# A minibinder against the molybdopterin synthase catalytic subunit

The starting design is a 71-residue minibinder that lays one β-strand alongside a strand of its target, the catalytic subunit of molybdopterin synthase. No binder here was made or tested; the structures and binding effects are all computed.

Target: MITEQEISIDGAVRAMEKRGIGAIVTFVGVVRAEAGLKGMAVELEDNAQAELEQLKRDAFDKFDIEAVEVIHRHGLLEVGDIIVAILVGAKHRTAAFRACEHLIDLLRINEAIRLKELK

Starting design: SSVVRYYDDGDNVTVYEEDGYYYAEVRVGNRVIRFRLTGDVDDDDVVQVGVYFYDDGSFIILIYLDFDDDN

A model of the two together, with the target as the first chain:
Amino acid sequence: MITEQEISIDGAVRAMEKRGIGAIVTFVGVVRAEAGLKGMAVELEDNAQAELEQLKRDAFDKFDIEAVEVIHRHGLLEVGDIIVAILVGAKHRTAAFRACEHLIDLLRINEAIRLKELK
Amino acid sequence: SSVVRYYDDGDNVTVYEEDGYYYAEVRVGNRVIRFRLTGDVDDDDVVQVGVYFYDDGSFIILIYLDFDDDN
Repeated sequence: MITEQEISIDGAVRAMEKRGIGAIVTFVGVVRAEAGLKGMAVELEDNAQAELEQLKRDAFDKFDIEAVEVIHRHGLLEVGDIIVAILVGAKHRTAAFRACEHLIDLLRINEAIRLKELK
Repeated sequence: SSVVRYYDDGDNVTVYEEDGYYYAEVRVGNRVIRFRLTGDVDDDDVVQVGVYFYDDGSFIILIYLDFDDDN
């Protein structure tokens, strides 16, 4: 899901709660505080939504998981804003962690959602 | 590359009970992210939260739910 709205971690975790999920792993990506950085511009290619859905399918193919959600902001963000939340629900925490780490890595190198630092 | 750290000393994470539920607050710079954990304090559910920080201030939250499975 791609949105201009602030990301609700609580809402996303509650929406994922289901029988059969023993652990939920949530990555929260933020606009880091560093000298000279004023914010972040998040720009989308036309295929951004399709790319997110493909990343989620790839995770289901590779890991023993029950649910995946990716919530990514776009537009202008300030230092400390949540950019992205990646949630993985699985029977056991090991698969949830591994799938979440996989998604973090792939999302950081994708070309459909571009992050530009604002000075 | 990603760096995952377990943070269990309470400096950036506070877990507490309020109104029959467990909550976690995670401090990220000037922000506090609060969310309700699954489970109910009266149900003898085991709820654990691990928080792992990356070097850039991003973090990962593990919410460990006490179901019939081995977690």

Along the binder's sixth strand and the loop after it, Phe59, Ile61, Ile63 and Leu65 form backbone hydrogen bonds with target Val28, Thr26, Ile24 and Gly22, respectively. On one flank, the binder's fourth strand meets the target helix bearing Ile9, Asp10 and Arg14. On the other, binder Tyr52, Tyr54, Ile60 and Leu62 cover a patch around target Phe27 and Phe97.

Every edit is in the binder. Each mutant is built on and compared with the current lead, the best design up to that point.

## 1. Arg36Gly

Arg36, in the fourth strand, lies against target Arg14, bringing like charges together. The mutant is predicted to bind about as well as the current lead and is not kept. Gly36 makes a backbone hydrogen bond to target Asp10. Relief of repulsion may be offset by lost packing and a more flexible strand.

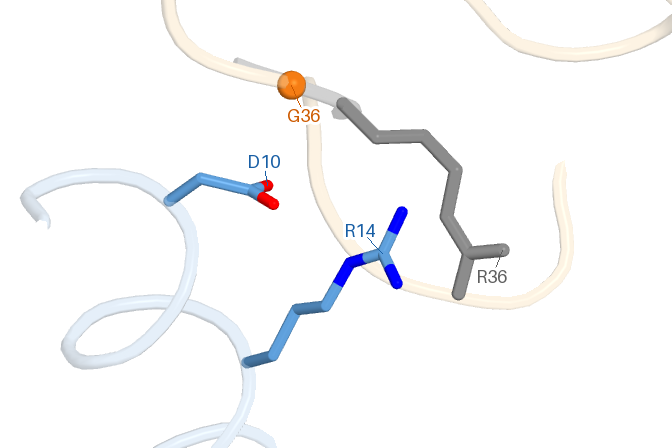
Arg36Gly beside target Asp10 and Arg14, with the old side chain gray, the new residue orange and target residues blue. These views use one predicted model apiece and draw its polar contacts as dashes; the discussion ignores those that don't recur across predictions.

## 2. Ile61Leu

Ile61, in the sixth strand, pairs with target Thr26 through its backbone. When leucine is introduced, predicted binding holds steady, and the current lead stands. The hydrogen bonding persists, which suggests that the main chain matters more here than where the side chain branches.

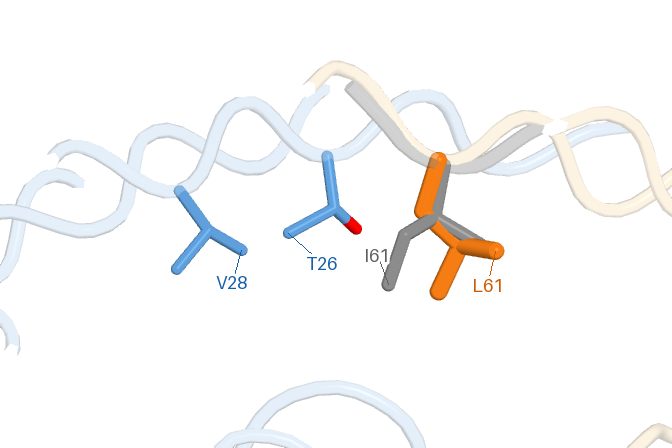
Ile61Leu with target Thr26 and Val28.

## 3. Ile60Tyr

Ile60, on the opposite face of that strand, rests on target Phe27. The model says tyrosine leaves the interface about as strong, so isoleucine stays. Tyr60 touches both Phe27 and Phe97 of the target; the patch appears to have room for a ring without rewarding it.

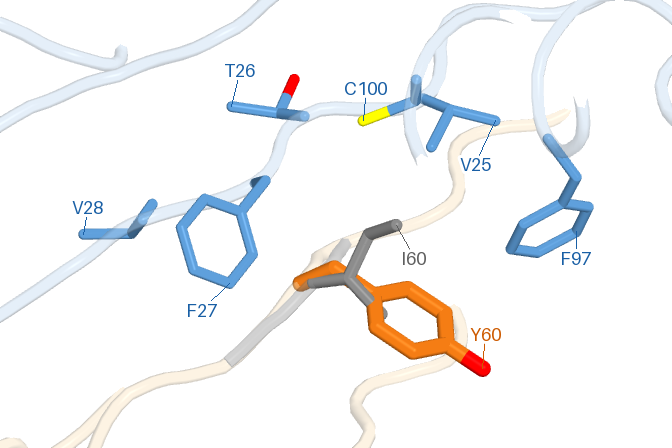
Ile60Tyr among target residues including Phe27 and Phe97.

## 4. Phe35Leu

Phe35, in the fourth strand, sits against Ile9 and Asp10 of the target helix. Set against the current lead, the leucine mutant has better computed binding and takes its place. Leu35 keeps both partners, while binder Val28 and Arg31 lose their packing with target Val30 and Gly80, respectively. A smaller hydrophobic group may fit the helix more comfortably, though the contacts alone do not explain the gain.

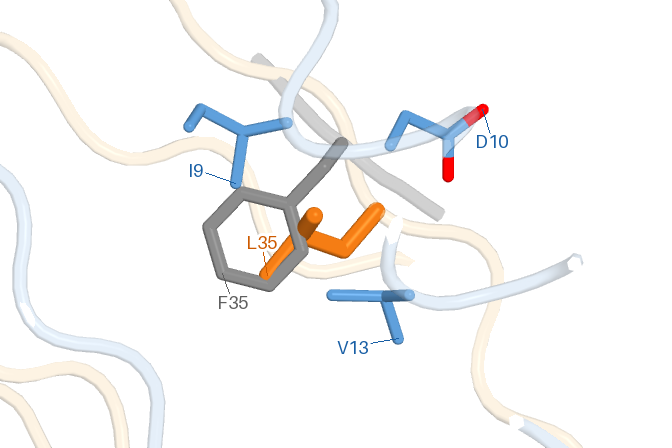
Phe35Leu with target Ile9, Asp10 and Val13.

## 5. Leu35Arg

Arginine replaces the leucine that contacts target Ile9 and Asp10. The prediction is a far looser binder, and Leu35 is retained. The model cannot place the mutant reliably on the target. Although Asp10 offers an opposite charge, burying a long, charged side chain beside Ile9 probably costs too much.

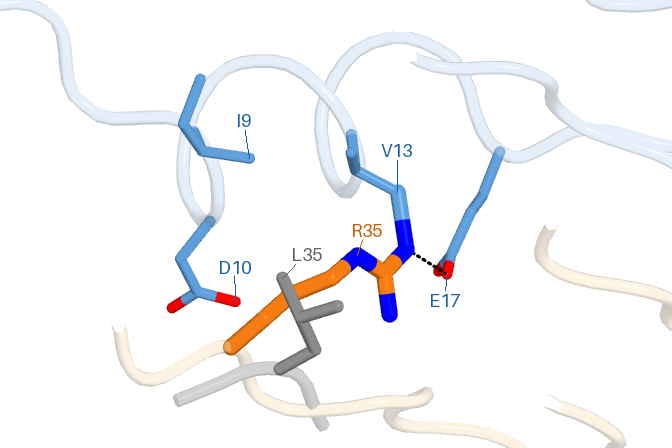
Leu35Arg with target Ile9, Asp10, Val13 and Glu17.

## 6. Phe59Trp

Phe59, in the sixth strand, both pairs with the backbone of target Val28 and packs against that residue. With tryptophan introduced, predicted binding declines sharply, and the edit is dropped. No dependable bound arrangement emerges. The larger indole may not fit without disturbing the strand pairing.

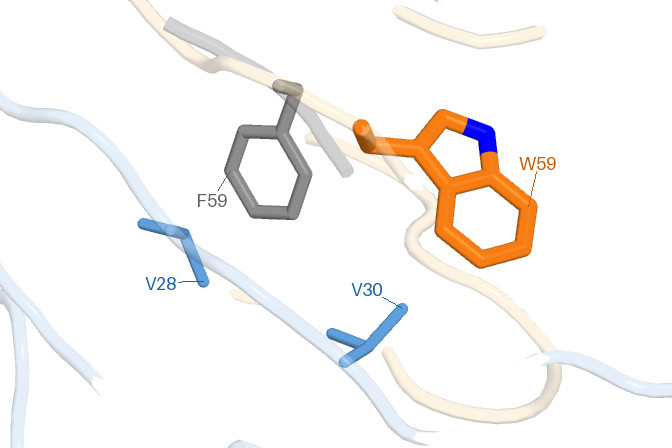
Phe59Trp with target Val28 and Val30.

## 7. Asp66Asn

Asp66, in the loop after the sixth strand, only grazes target Gly22. The model says asparagine strengthens the interface, and this mutant becomes the current lead. Asn66 is just as peripheral, so no new contact accounts for the result. Removing a negative charge may help the local electrostatics or the loop's shape.

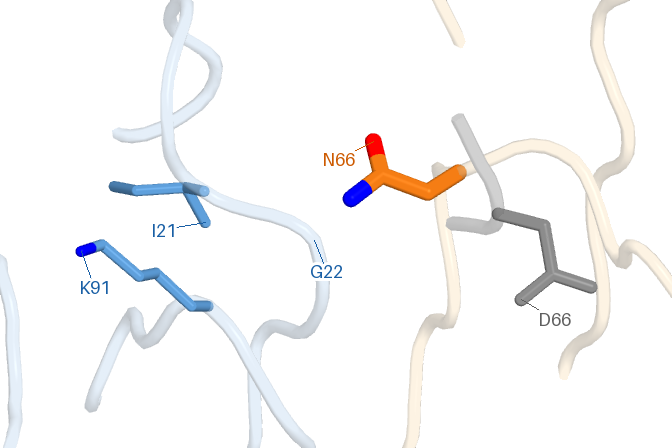
Asp66Asn with target Ile21, Gly22 and Lys91.

## 8. Ile60Lys and Leu62Phe

In the current lead's sixth strand, Ile60 touches target Phe27 and Phe97, and Leu62 touches target Arg93. The double mutant's computed binding is judged far worse, and neither edit is kept. Its position on the target is uncertain. Lysine may bring charge into an aromatic patch and phenylalanine may crowd it, but the two effects cannot be separated.

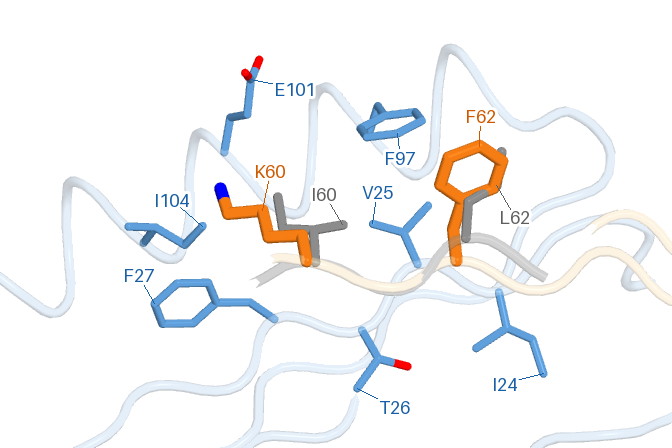
Ile60Lys and Leu62Phe laid onto the earlier design's pose, near target Val25, Phe27, Phe97 and Ile104.

## 9. Tyr52Phe

Tyr52, in the fifth strand, leans on target Phe97. Predicted binding with phenylalanine is on par with the current lead, which is unchanged. Phe52 preserves the contact, suggesting that the hydroxyl contributes little.

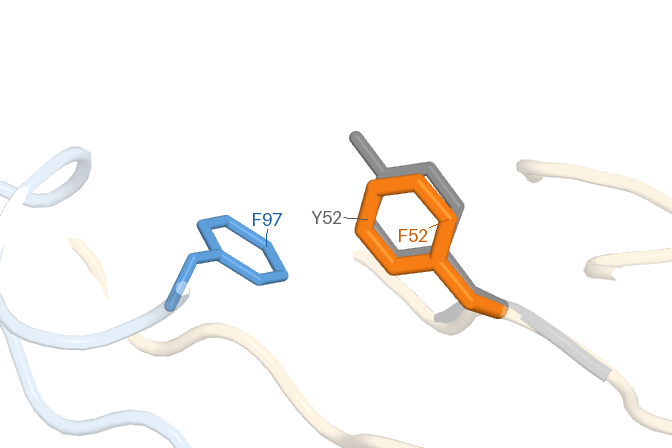
Tyr52Phe with target Phe97.

## 10. Ile63Tyr

Ile63, in the sixth strand, pairs with target Ile24 and touches Val13 on the target helix. When tyrosine is introduced, predicted binding declines, so isoleucine stays. Tyr63 keeps both interactions, and binder Leu65 gains packing with target Glu17, Ile21 and Gly22, but binder Thr38 loses a backbone hydrogen bond to Glu17. The bulky ring may push its neighbors into a less favorable fit.

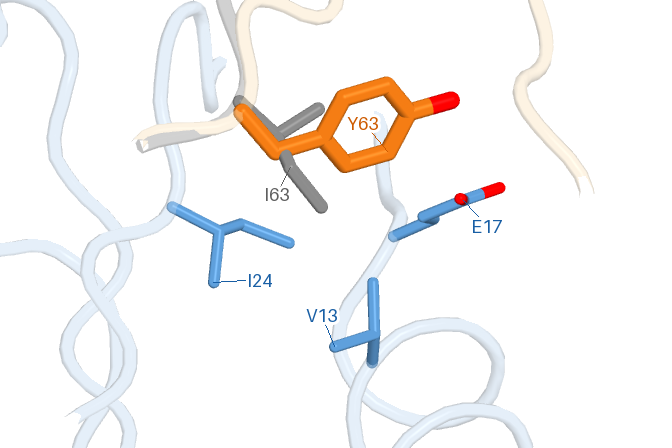
Ile63Tyr with target Val13, Glu17 and Ile24.

## 11. Leu62Ile

Leu62 reaches from the sixth strand to target Arg93. In the model, isoleucine leaves binding essentially intact, and the current lead stands. Ile62 contacts target Val25 and Phe97 instead, apparently an even exchange of nonpolar packing.

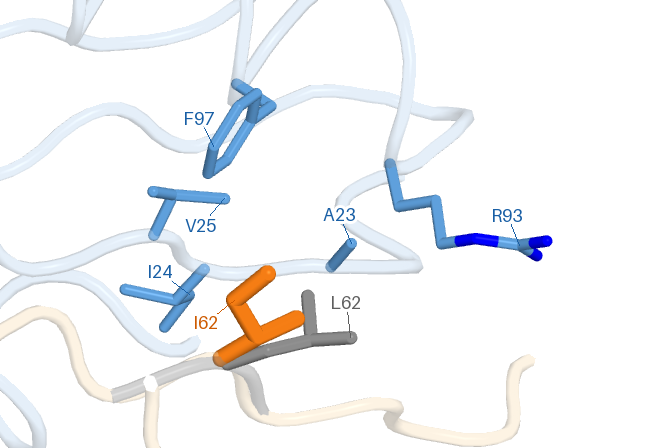
Leu62Ile among target residues including Val25, Arg93 and Phe97.

## 12. Tyr64Asp and Phe67Pro

Tyr64, ending the sixth strand, scarcely reaches target Gly22, and Phe67 in the following loop has no consistent partner. The mutant's predicted binding is judged better, and both edits are carried forward. Asp64 packs against target Arg93 and forms a salt bridge with it, while binder Gln48 gains a hydrogen bond to the same arginine. Pro67 still lacks a regular partner, and binder Ile63 loses contact with target Val13. The charge pair is a plausible cause, but proline may also help by stiffening the loop; neither edit is tried alone.

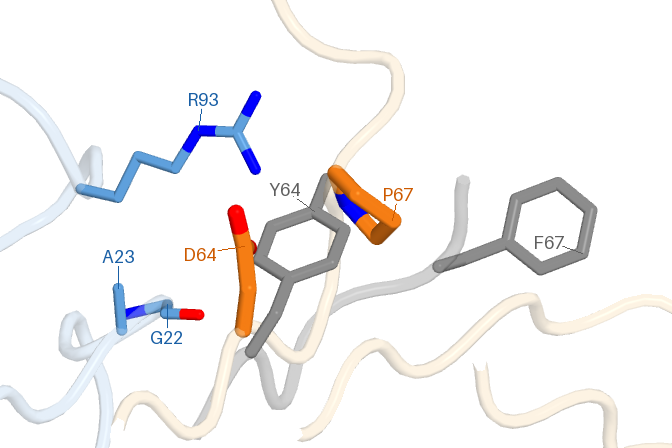
Tyr64Asp and Phe67Pro with target Gly22, Ala23 and Arg93.

## 13. Thr38Ala

Thr38, in the loop after the fourth strand, rests against target Glu17. The alanine mutant is expected to bind on par with the current lead and is not adopted. Ala38 hardly reaches Glu17, implying that threonine's packing is worth little.

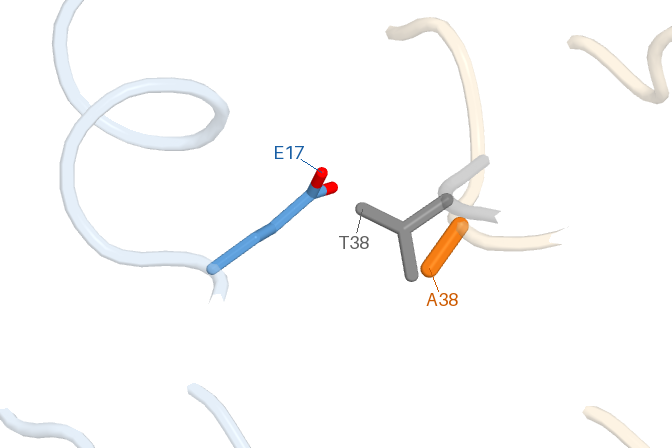
Thr38Ala with target Glu17.

## 14. Phe59Lys and Leu65Ile

Strand residue Phe59 and loop residue Leu65 contact target Val28 and Gly22, respectively, through both packing and backbone hydrogen bonds. When both edits are introduced, predicted binding falls steeply, and they are discarded. The backbone bonds survive, but both positions lose their packing, and binder Gln48 releases target Arg93. A salt bridge gained between binder Arg31 and target Asp81 does not compensate. Strand pairing alone seems insufficient, though either edit could be responsible.

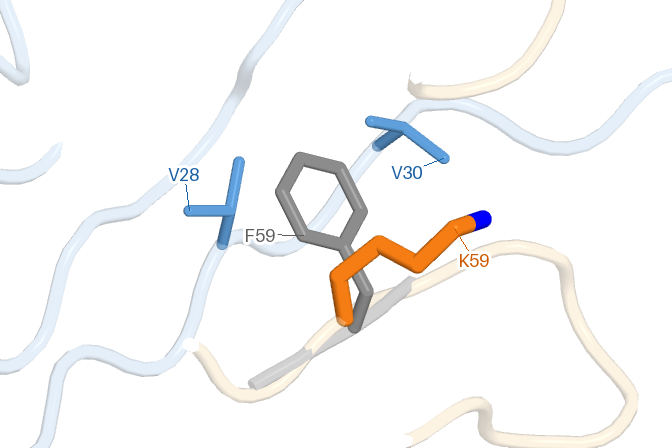
Phe59Lys with target Val28 and Val30.

## 15. Phe59Asn and Asp64Asn

Toward opposite ends of the sixth strand, Phe59 holds target Val28 and Asp64 pairs its charge with target Arg93. The model says two asparagines greatly weaken the interface, so the current lead stays. The binder shifts: Asn59 meets target Phe27, Gly29 and the Val30 backbone, while Asn64 meets target Val13 and the Ile24 backbone. Losing a hydrophobic anchor and a salt bridge together may let the strand slip, with each edit's share unknown.

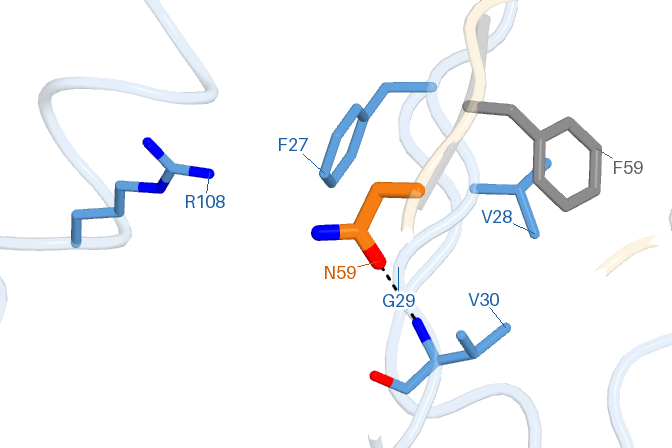
Phe59Asn with target Phe27, Val28, Gly29, Val30 and Arg108.

## 16. Thr38Pro

Proline replaces the loop threonine lying against target Glu17. Compared with the current lead, the mutant has better computed binding, and the edit is kept. Pro38 retains the packing, and binder Gly39 gains a backbone hydrogen bond to Glu17. Since alanine makes little difference here, proline probably helps by holding the loop in a shape suited to that bond.

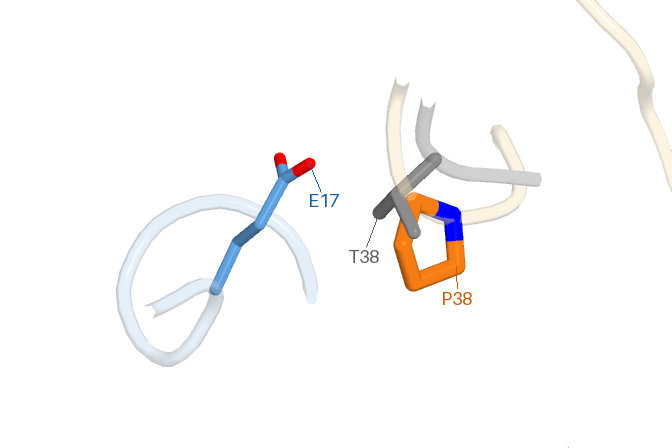
Thr38Pro with target Glu17.

## What the target wants from a binder

The best design overall carries Phe35Leu, Thr38Pro, Tyr64Asp, Asp66Asn and Phe67Pro. Its predicted binding is far better than that of the start, and its interface is modelled with confidence.

Final design: SSVVRYYDDGDNVTVYEEDGYYYAEVRVGNRVIRLRLPGDVDDDDVVQVGVYFYDDGSFIILIDLNPDDDN

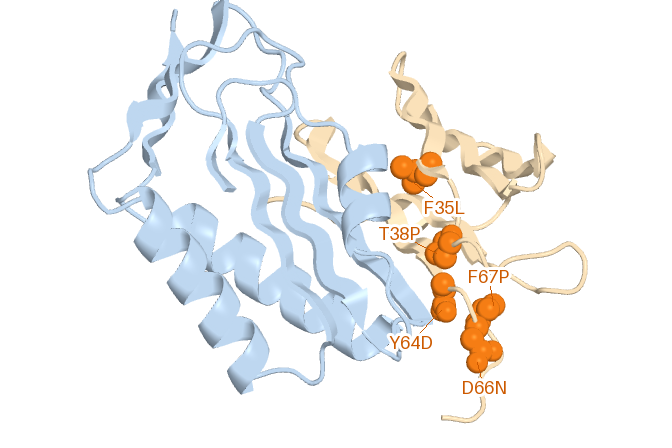
The final complex, with the target pale blue, the binder pale orange and side chains that differ from the start as orange spheres.

The predictions favor a binder strand paired with target residues Gly22 to Val28 and supported by well-sized hydrophobic side chains. On the binder, they prefer phenylalanine at 59 against target Val28, leucine at 35 against target Ile9, and isoleucine over tyrosine at 63. The patch around target Phe27 and Phe97 is more tolerant, accepting tyrosine or phenylalanine at binder position 52, isoleucine or tyrosine at 60, and leucine or isoleucine at 62. Position 61 binds through its backbone and also takes either of those isomers.

At the rim, the predictions favor proline at binder position 38 beside target Glu17, neutral asparagine at 66, and aspartate at 64 facing target Arg93, together with proline at 67. They disfavor arginine at 35 and extra bulk at 59 or 63. Double mutants that place lysine or asparagine at 59, or lysine at 60, also fare much worse, although their companion edits may share the cost.